# Redesigning an antibody Fv against a DUF4326 protein

Our target was a bacterial DUF4326 domain-containing protein.

Target sequence: MTTSVKNLKFADYEIYIGRPSIFGNPYRSGSRDENCDHYEEYFQSRIQNDSGFKRQVLTLKDKRLGCFCKPERCHGDTIVAYPEGEKSFE

Starting Fv, numbered sequentially along each chain: VH: EVHLVESGGGLVQPGRSLRLSCAASGFTLSDETMHWVRQAPGKGLEWVSDILKPDDSKGYADSVKGRFTVSRDNAKNSLYLQMNSLRGEDTAIYYCAKAYFNDFTDPHSYLDVWGQGTTVTVSS VL: DIQMTQSPILLSASVGDRVTITCRASQSYRVEVNWYQQRTNGSPRLLIYAANKLHSGVPSRFSGSGSGTDFTLTINSLQPDDEADYYCQQKDGDDPFTFGAGTRLEIK

Backbone model:
Amino acid sequence: MTTSVKNLKFADYEIYIGRPSIFGNPYRSGSRDENCDHYEEYFQSRIQNDSGFKRQVLTLKDKRLGCFCKPERCHGDTIVAYPEGEKSFE
Amino acid sequence: EVHLVESGGGLVQPGRSLRLSCAASGFTLSDETMHWVRQAPGKGLEWVSDILKPDDSKGYADSVKGRFTVSRDNAKNSLYLQMNSLRGEDTAIYYCAKAYFNDFTDPHSYLDVWGQGTTVTVSS
Amino acid sequence: DIQMTQSPILLSASVGDRVTITCRASQSYRVEVNWYQQRTNGSPRLLIYAANKLHSGVPSRFSGSGSGTDFTLTINSLQPDDEADYYCQQKDGDDPFTFGAGTRLEIK
Repeated sequence: MTTSVKNLKFADYEIYIGRPSIFGNPYRSGSRDENCDHYEEYFQSRIQNDSGFKRQVLTLKDKRLGCFCKPERCHGDTIVAYPEGEKSFE
Repeated sequence: EVHLVESGGGLVQPGRSLRLSCAASGFTLSDETMHWVRQAPGKGLEWVSDILKPDDSKGYADSVKGRFTVSRDNAKNSLYLQMNSLRGEDTAIYYCAKAYFNDFTDPHSYLDVWGQGTTVTVSS
Repeated sequence: DIQMTQSPILLSASVGDRVTITCRASQSYRVEVNWYQQRTNGSPRLLIYAANKLHSGVPSRFSGSGSGTDFTLTINSLQPDDEADYYCQQKDGDDPFTFGAGTRLEIK
């Protein structure tokens, strides 16, 4: 199983990751790329500094995550890249 | 006893400014996502603005973007709407409202607590 | 960019009637609608969320149904206090709200 992002308009999903959930992208004033770039920095900081958030993000492993964005770039792309062991050696 | 009470409405001339207040009781306003919704005379409900927990990310309807600013003061447990460059079409009753959202399972959110509203009239 | 179309705009009915108000979304997707009541000179209040779930304290004569593009609010055994405007509402994307234009329910 892998963690994946689904557009909830068109596909089944298990966990919602859009606003106003804890997994939502708080950046909404710029372009899609700008907002997703800001989310990457925000996410890394939050993973390091908020153990509650980290625990919640780890529960997303192997789940279908619902957003409104796909197939376009999405903050969910940052989340799916994180699951323990995929990108991080700490 | 959860309550929201709006104030600060009145009669203003076009181009002027007005600041609306919304005082919360029975809950901590900074823990919640808050909204402004307005209703022009004889018309339906129109979403205006929100401010999200915990990061205070702010959103605005296109009709008010650049003119209105939402904010909150945690010490006063209050929400504000600063309305600049007012136009006739801004004439409405303005409601503040508290959202409810289940963080894990459901994209649905709804406005479960509403204030009584405060009336803004923009005319010469 | 979703549009919510409510019908009818005006509905006249008698105490004890069963009435139905509809709301149609311009696109089909899995996010479902909420329903609000607003009595004359009153604030809106939530009746139904997630298409068919009754909000706490709302009488069971109110019910909601529908999915996809078509949603319905039903009031069984109409009471005098049900005279009000009714609004459907849903999220347009992950930003908060699109309201229908409303339905006015008048009691004869």

All the structures and outcomes here came from computation, and none was measured at the bench.

## 1. Light Tyr29→Ser

Our first replacement, light Tyr29→Ser in CDR-L1, was likely a wash. The tyrosine had rested against target Lys9, while the small serine found no lasting partner. That contact apparently counted for little, and the starting design remained our baseline.

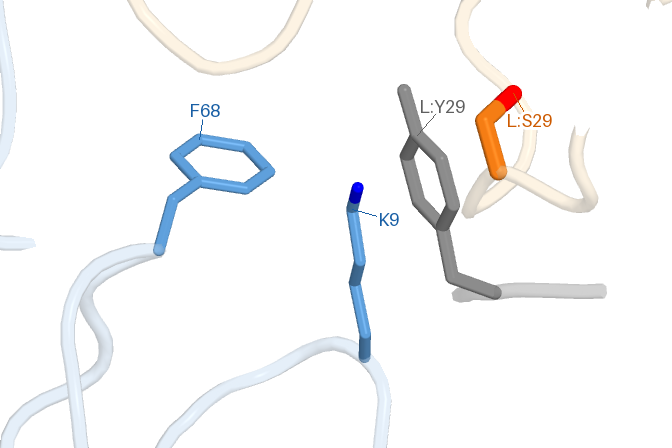
Light Tyr29→Ser near target Lys9 and Phe68, with the old side chain gray, the new one orange and the target blue. Dashes in these pictures mark polar contacts in a single prediction; a bond that most other predictions lack is treated as absent in the text.

## 2. Heavy Pro54→His

Taken alone, heavy Pro54→His in CDR-H2 gave a mutant predicted to bind more tightly than the baseline. The proline had made no consistent contact, but histidine lay against target Ser21 and Ile22. Heavy Leu52 also reached target Pro20, while heavy Phe104 let go of target Phe23. The imidazole ring plausibly covered surface beyond proline's reach, and this became our baseline.

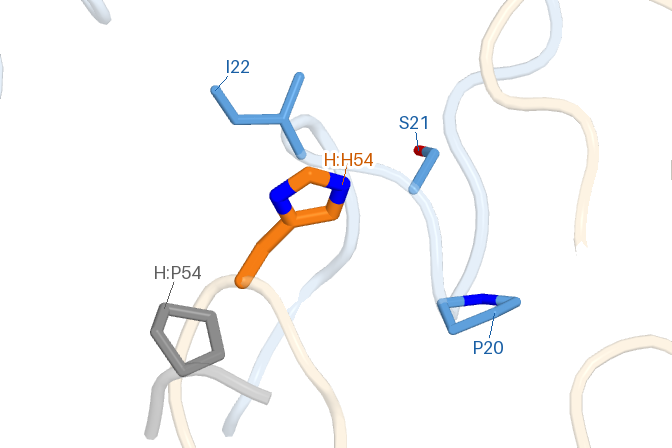
Heavy Pro54→His beside target Pro20, Ser21 and Ile22.

## 3. Heavy Ser57→Pro and light Asp95→Gly

Against the baseline, heavy Ser57→Pro with light Asp95→Gly likely lost on binding. The CDR-H2 serine had hydrogen-bonded to target Arg28 and the backbone of target Pro26. Proline, lacking both a hydroxyl and a backbone NH, kept only the packing against Pro26. In CDR-L3, glycine traded a salt bridge with target Arg19 for a backbone hydrogen bond. Either loss could have outweighed the bonds gained elsewhere, and neither replacement was kept.

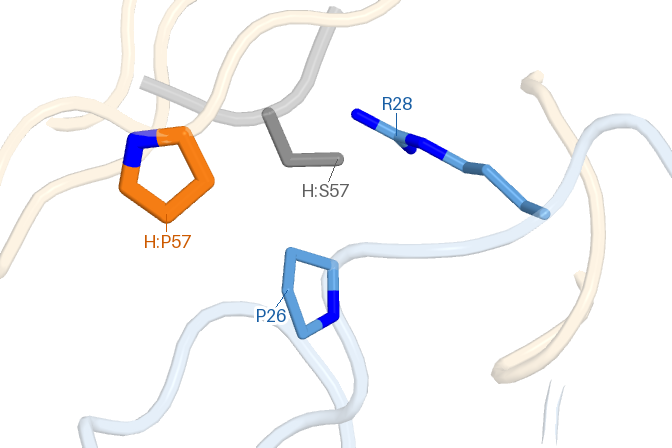
Heavy Ser57→Pro with target Pro26 and Arg28.

## 4. Heavy Lys58→Thr and Phe104→Leu

Next, Lys58→Thr and Phe104→Leu in the heavy chain: likely a better binder than the baseline. In CDR-H2, the lysine had only grazed target Arg28, whereas the threonine's backbone hydrogen-bonded to it. In CDR-H3, the phenylalanine had brushed target Glu14, whereas leucine nestled against target Ser21 and Phe23 and bonded backbone to backbone with target Tyr16. Perhaps the smaller hydrophobe let the loop settle closer, though we could not divide the credit. Both were carried forward.

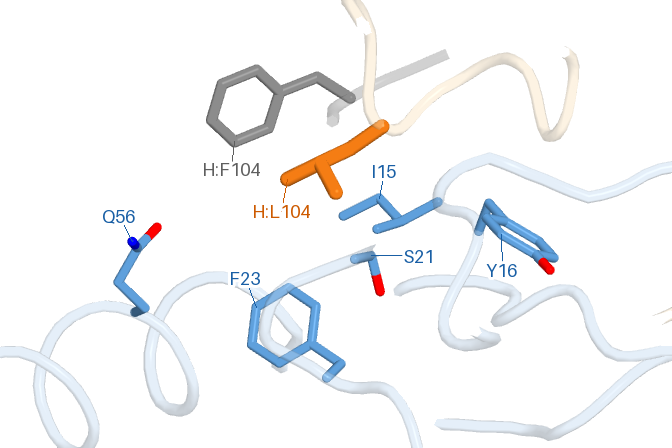
Heavy Phe104→Leu among target Ile15, Tyr16, Ser21 and Phe23.

## 5. Heavy Ser57→Arg

In silico, the heavy Ser57→Arg mutant's affinity fell steeply from the baseline. Arginine still touched target Pro26 and gained a hydrogen bond to target Tyr27. However, the serine's hydrogen bonds to target Pro26 and Arg28 vanished, as did heavy Thr58's bond to Arg28. A long, positive side chain probably fitted poorly beside the target's own arginine, and serine stayed.

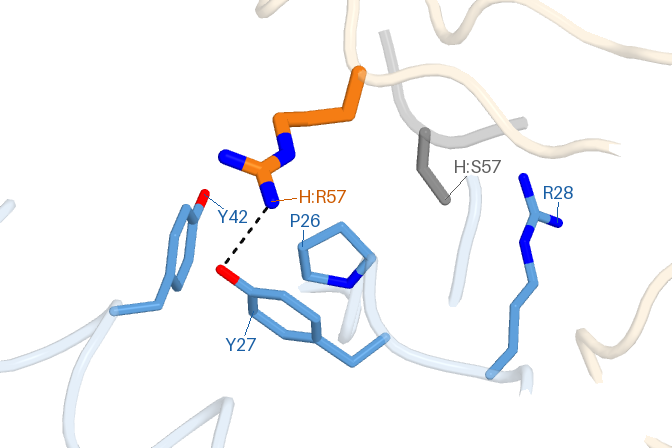
Heavy Ser57→Arg near target Pro26, Tyr27, Arg28 and Tyr42.

## 6. Light Val31→Ile

In the light Val31→Ile mutant, predicted recognition of the target was intact. Both branched hydrophobes leaned on target Phe68 from CDR-L1, so the extra carbon seemed to add nothing. The baseline kept valine.

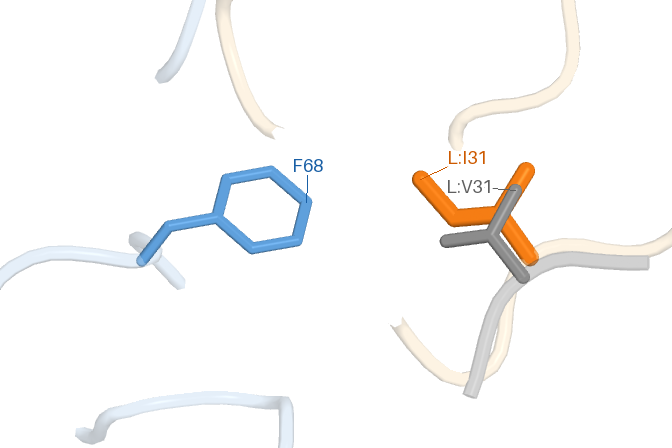
Light Val31→Ile beside target Phe68.

## 7. Heavy Leu52→Lys and Pro107→Phe

Heavy Leu52→Lys with heavy Pro107→Phe was likely a major setback. The CDR-H2 leucine had lain against target Arg19, Pro20 and Arg28, and the CDR-H3 proline against target Tyr16. The mutant could not be placed reliably on the target, so we had no new contacts to read. A positive charge among arginines and a bulky ring in place of proline were both reasonable suspects. The pair was dropped.

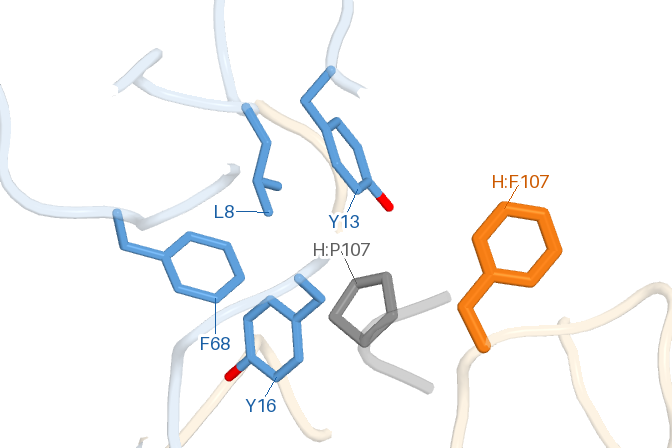
Heavy Pro107→Phe, laid onto the baseline's pose, with target Leu8, Tyr13, Tyr16 and Phe68.

## 8. Heavy Thr33→Asn and light Val33→Pro

Taken together, heavy Thr33→Asn and light Val33→Pro were predicted to tighten binding over the baseline. In CDR-H1, asparagine merely skimmed target Pro20, as threonine had, and in CDR-L1 neither valine nor proline steadily touched the target. Light Lys91 gained packing against target Phe68, while hydrogen bonds were lost from heavy Ser57 to target Pro26 and from heavy Thr58 to target Arg28. The contacts did not explain the gain, but both replacements entered the baseline.

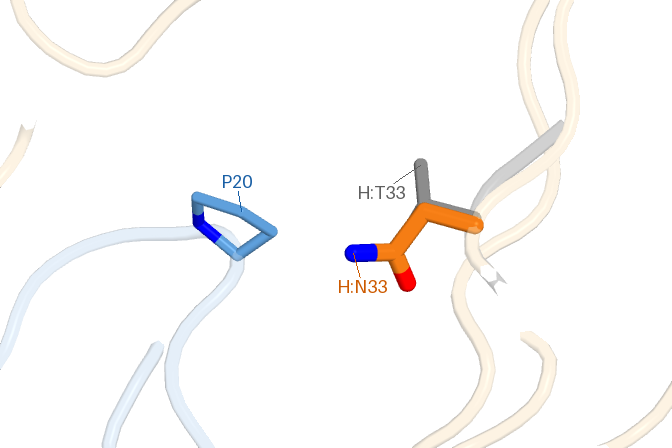
Heavy Thr33→Asn near target Pro20.

## 9. Heavy Ser57→Lys and Asp106→Glu

Against the baseline, heavy Ser57→Lys with heavy Asp106→Glu likely lost badly on binding. Lysine lay along target Pro26 and Tyr42 without the serine's hydrogen bonds to target Arg28. The CDR-H3 glutamate just brushed target Tyr13, where aspartate had had no regular partner. Salt bridges from light Arg30 to target Asp12 and from light Asp94 to target Arg19 also went. The earlier arginine result made lysine the likelier cause, though it was not tested alone. Neither replacement survived.

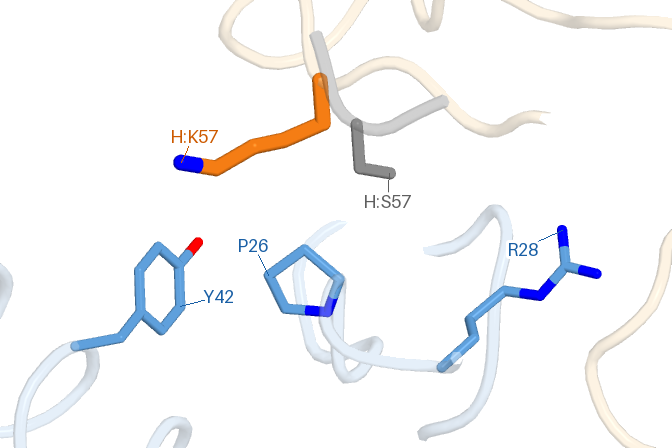
Heavy Ser57→Lys with target Pro26, Arg28 and Tyr42.

## 10. Heavy Thr105→Arg

Then Thr105→Arg in the heavy chain: likely on par with the baseline. Old and new residues alike only grazed target Tyr13 and Glu14. You might have expected a salt bridge from this CDR-H3 arginine to the glutamate, but none appeared, and threonine remained.

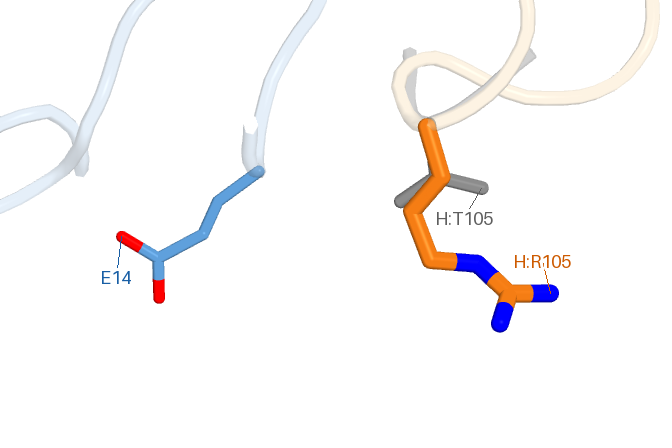
Heavy Thr105→Arg near target Glu14.

## 11. Heavy Asn102→Leu and Asp106→Ser

In silico, heavy Asn102→Leu with heavy Asp106→Ser improved affinity over the baseline. Within CDR-H3, position 102 had no stable contact before or after, and the serine gained only a faint touch on target Tyr13 and Tyr16.

The clearer changes lay elsewhere. Heavy Thr105's backbone hydrogen-bonded to target Tyr13, and heavy Ser57 and Thr58 recovered their lost bonds, although some packing went, including heavy Leu52's against target Arg28. The benefit may have come indirectly, through loop shape. Both replacements were kept.

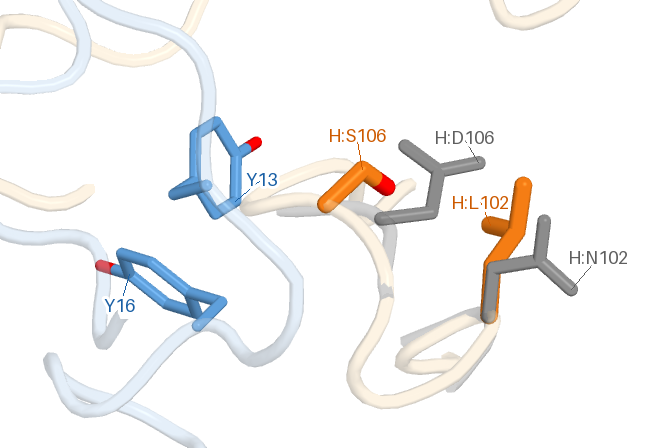
Heavy Asp106→Ser and Asn102→Leu with target Tyr13 and Tyr16.

## 12. Heavy Pro107→Val

In the heavy Pro107→Val mutant, modelled recognition of the target was poorer. Valine met target Tyr16 and Phe68 just as proline had, but heavy Thr105's backbone bond to target Tyr13 disappeared. Proline's rigid ring may have been holding CDR-H3 in shape, an idea also consistent with the earlier phenylalanine mutant. Proline stayed.

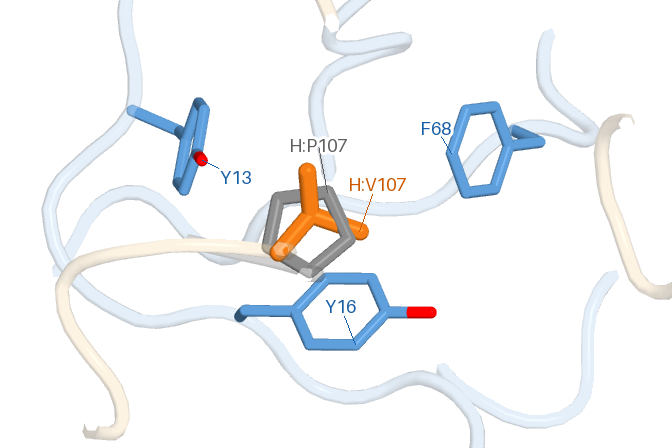
Heavy Pro107→Val among target Tyr13, Tyr16 and Phe68.

## 13. Light Tyr29→Phe

Light Tyr29→Phe was likely a wash. Either ring sat against target Lys9 and Phe68, suggesting that the hydroxyl was dispensable. The baseline was unchanged.

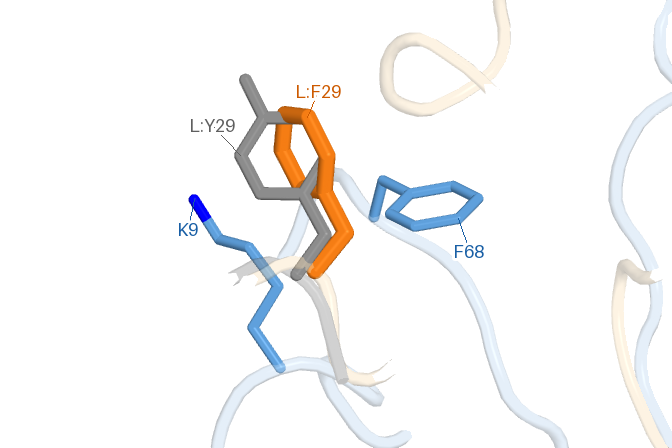
Light Tyr29→Phe beside target Lys9 and Phe68.

## 14. Light Ser28→Asn

Taken alone, the light Ser28→Asn mutant was expected to bind about as tightly as the baseline. Both polar side chains scarcely reached target Lys9, so this CDR-L1 position was probably too peripheral to matter. Serine remained.

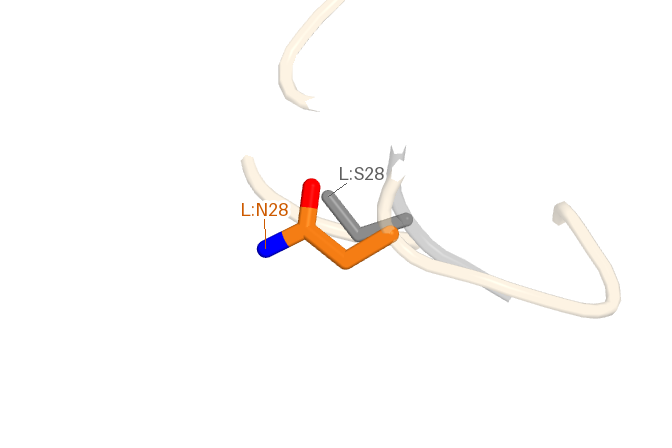
Light Ser28→Asn, with no target residue close enough to draw.

## 15. Heavy Leu52→Trp and Thr58→Ser

Against the baseline, heavy Leu52→Trp with heavy Thr58→Ser likely lost on binding by a wide margin. Tryptophan kept leucine's contacts with target Arg19 and Pro20, spread onto target Gly24, Asn25 and Pro26, and hydrogen-bonded to Pro20's backbone. But serine lacked the threonine's backbone bond to target Arg28, heavy His54 left target Ser21, and heavy Thr105 lost its bond to target Tyr13. The big indole may have displaced its neighbours, though the two effects could not be separated. Neither replacement was kept.

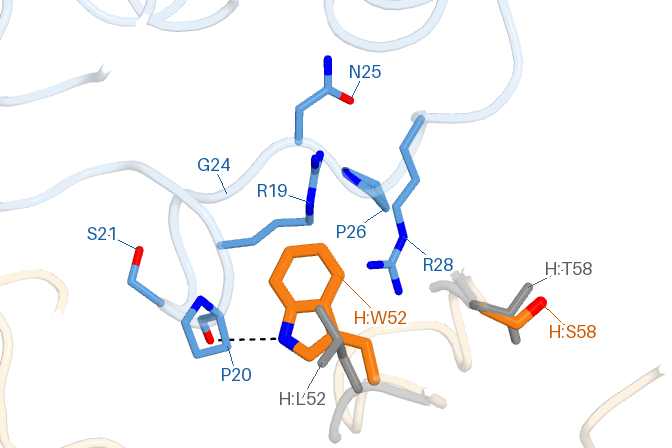
Heavy Leu52→Trp and Thr58→Ser with target Arg19, Pro20, Ser21, Pro26 and Arg28.

## What this target wants from a binder

Our best design was mutant 11, predicted to bind far better than the start, with a confidently modelled interface. It carried heavy Thr33→Asn, Pro54→His, Lys58→Thr, Asn102→Leu, Phe104→Leu and Asp106→Ser, plus light Val33→Pro.

Final Fv: VH: EVHLVESGGGLVQPGRSLRLSCAASGFTLSDENMHWVRQAPGKGLEWVSDILKHDDSTGYADSVKGRFTVSRDNAKNSLYLQMNSLRGEDTAIYYCAKAYFLDLTSPHSYLDVWGQGTTVTVSS VL: DIQMTQSPILLSASVGDRVTITCRASQSYRVEPNWYQQRTNGSPRLLIYAANKLHSGVPSRFSGSGSGTDFTLTINSLQPDDEADYYCQQKDGDDPFTFGAGTRLEIK

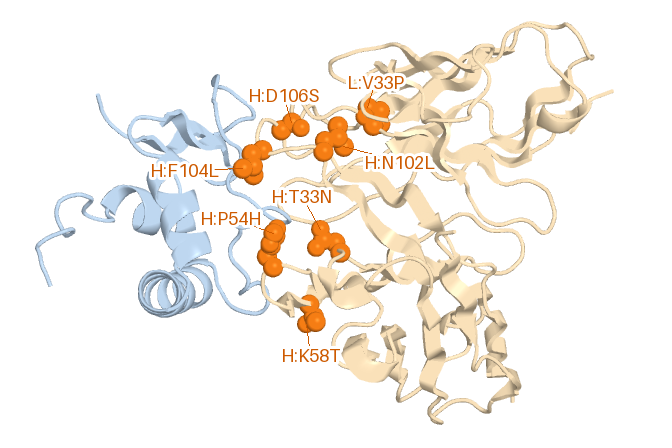
The final complex, with the target pale blue, the binder pale orange and the replaced side chains as orange spheres.

So what did the predictions favor? In heavy CDR-H2, they favored a small hydrogen-bonding serine at 57 facing target Arg28, a histidine at 54 over target Ser21 and Ile22, and probably a medium-sized hydrophobe at 52. In heavy CDR-H3, they favored proline at 107 against target Tyr16 and Phe68. Heavy Leu104, bonded to target Tyr16's backbone, was favored as part of a pair.

Other contacts went untested: salt bridges from heavy Asp50 to target Arg28 and from light Arg30 to target Asp12, heavy Phe101's ring against target Tyr16, Pro20 and Ser21, and hydrogen bonds from light Lys91 and Asp94 to target Arg19. Light 28, 29 and 31 and heavy 105 tolerated the replacements tried, without gain.

The predictions argued most clearly against a long, positive side chain at heavy 57 and against giving up heavy Pro107. From paired replacements only, they also cautioned against proline at heavy 57, positive charge or bulk at heavy 52, and losing the acid at light 95. Overall, they favored modest side chains that preserved the hydrogen bonds to target Arg28 and along the CDR-H3 backbone.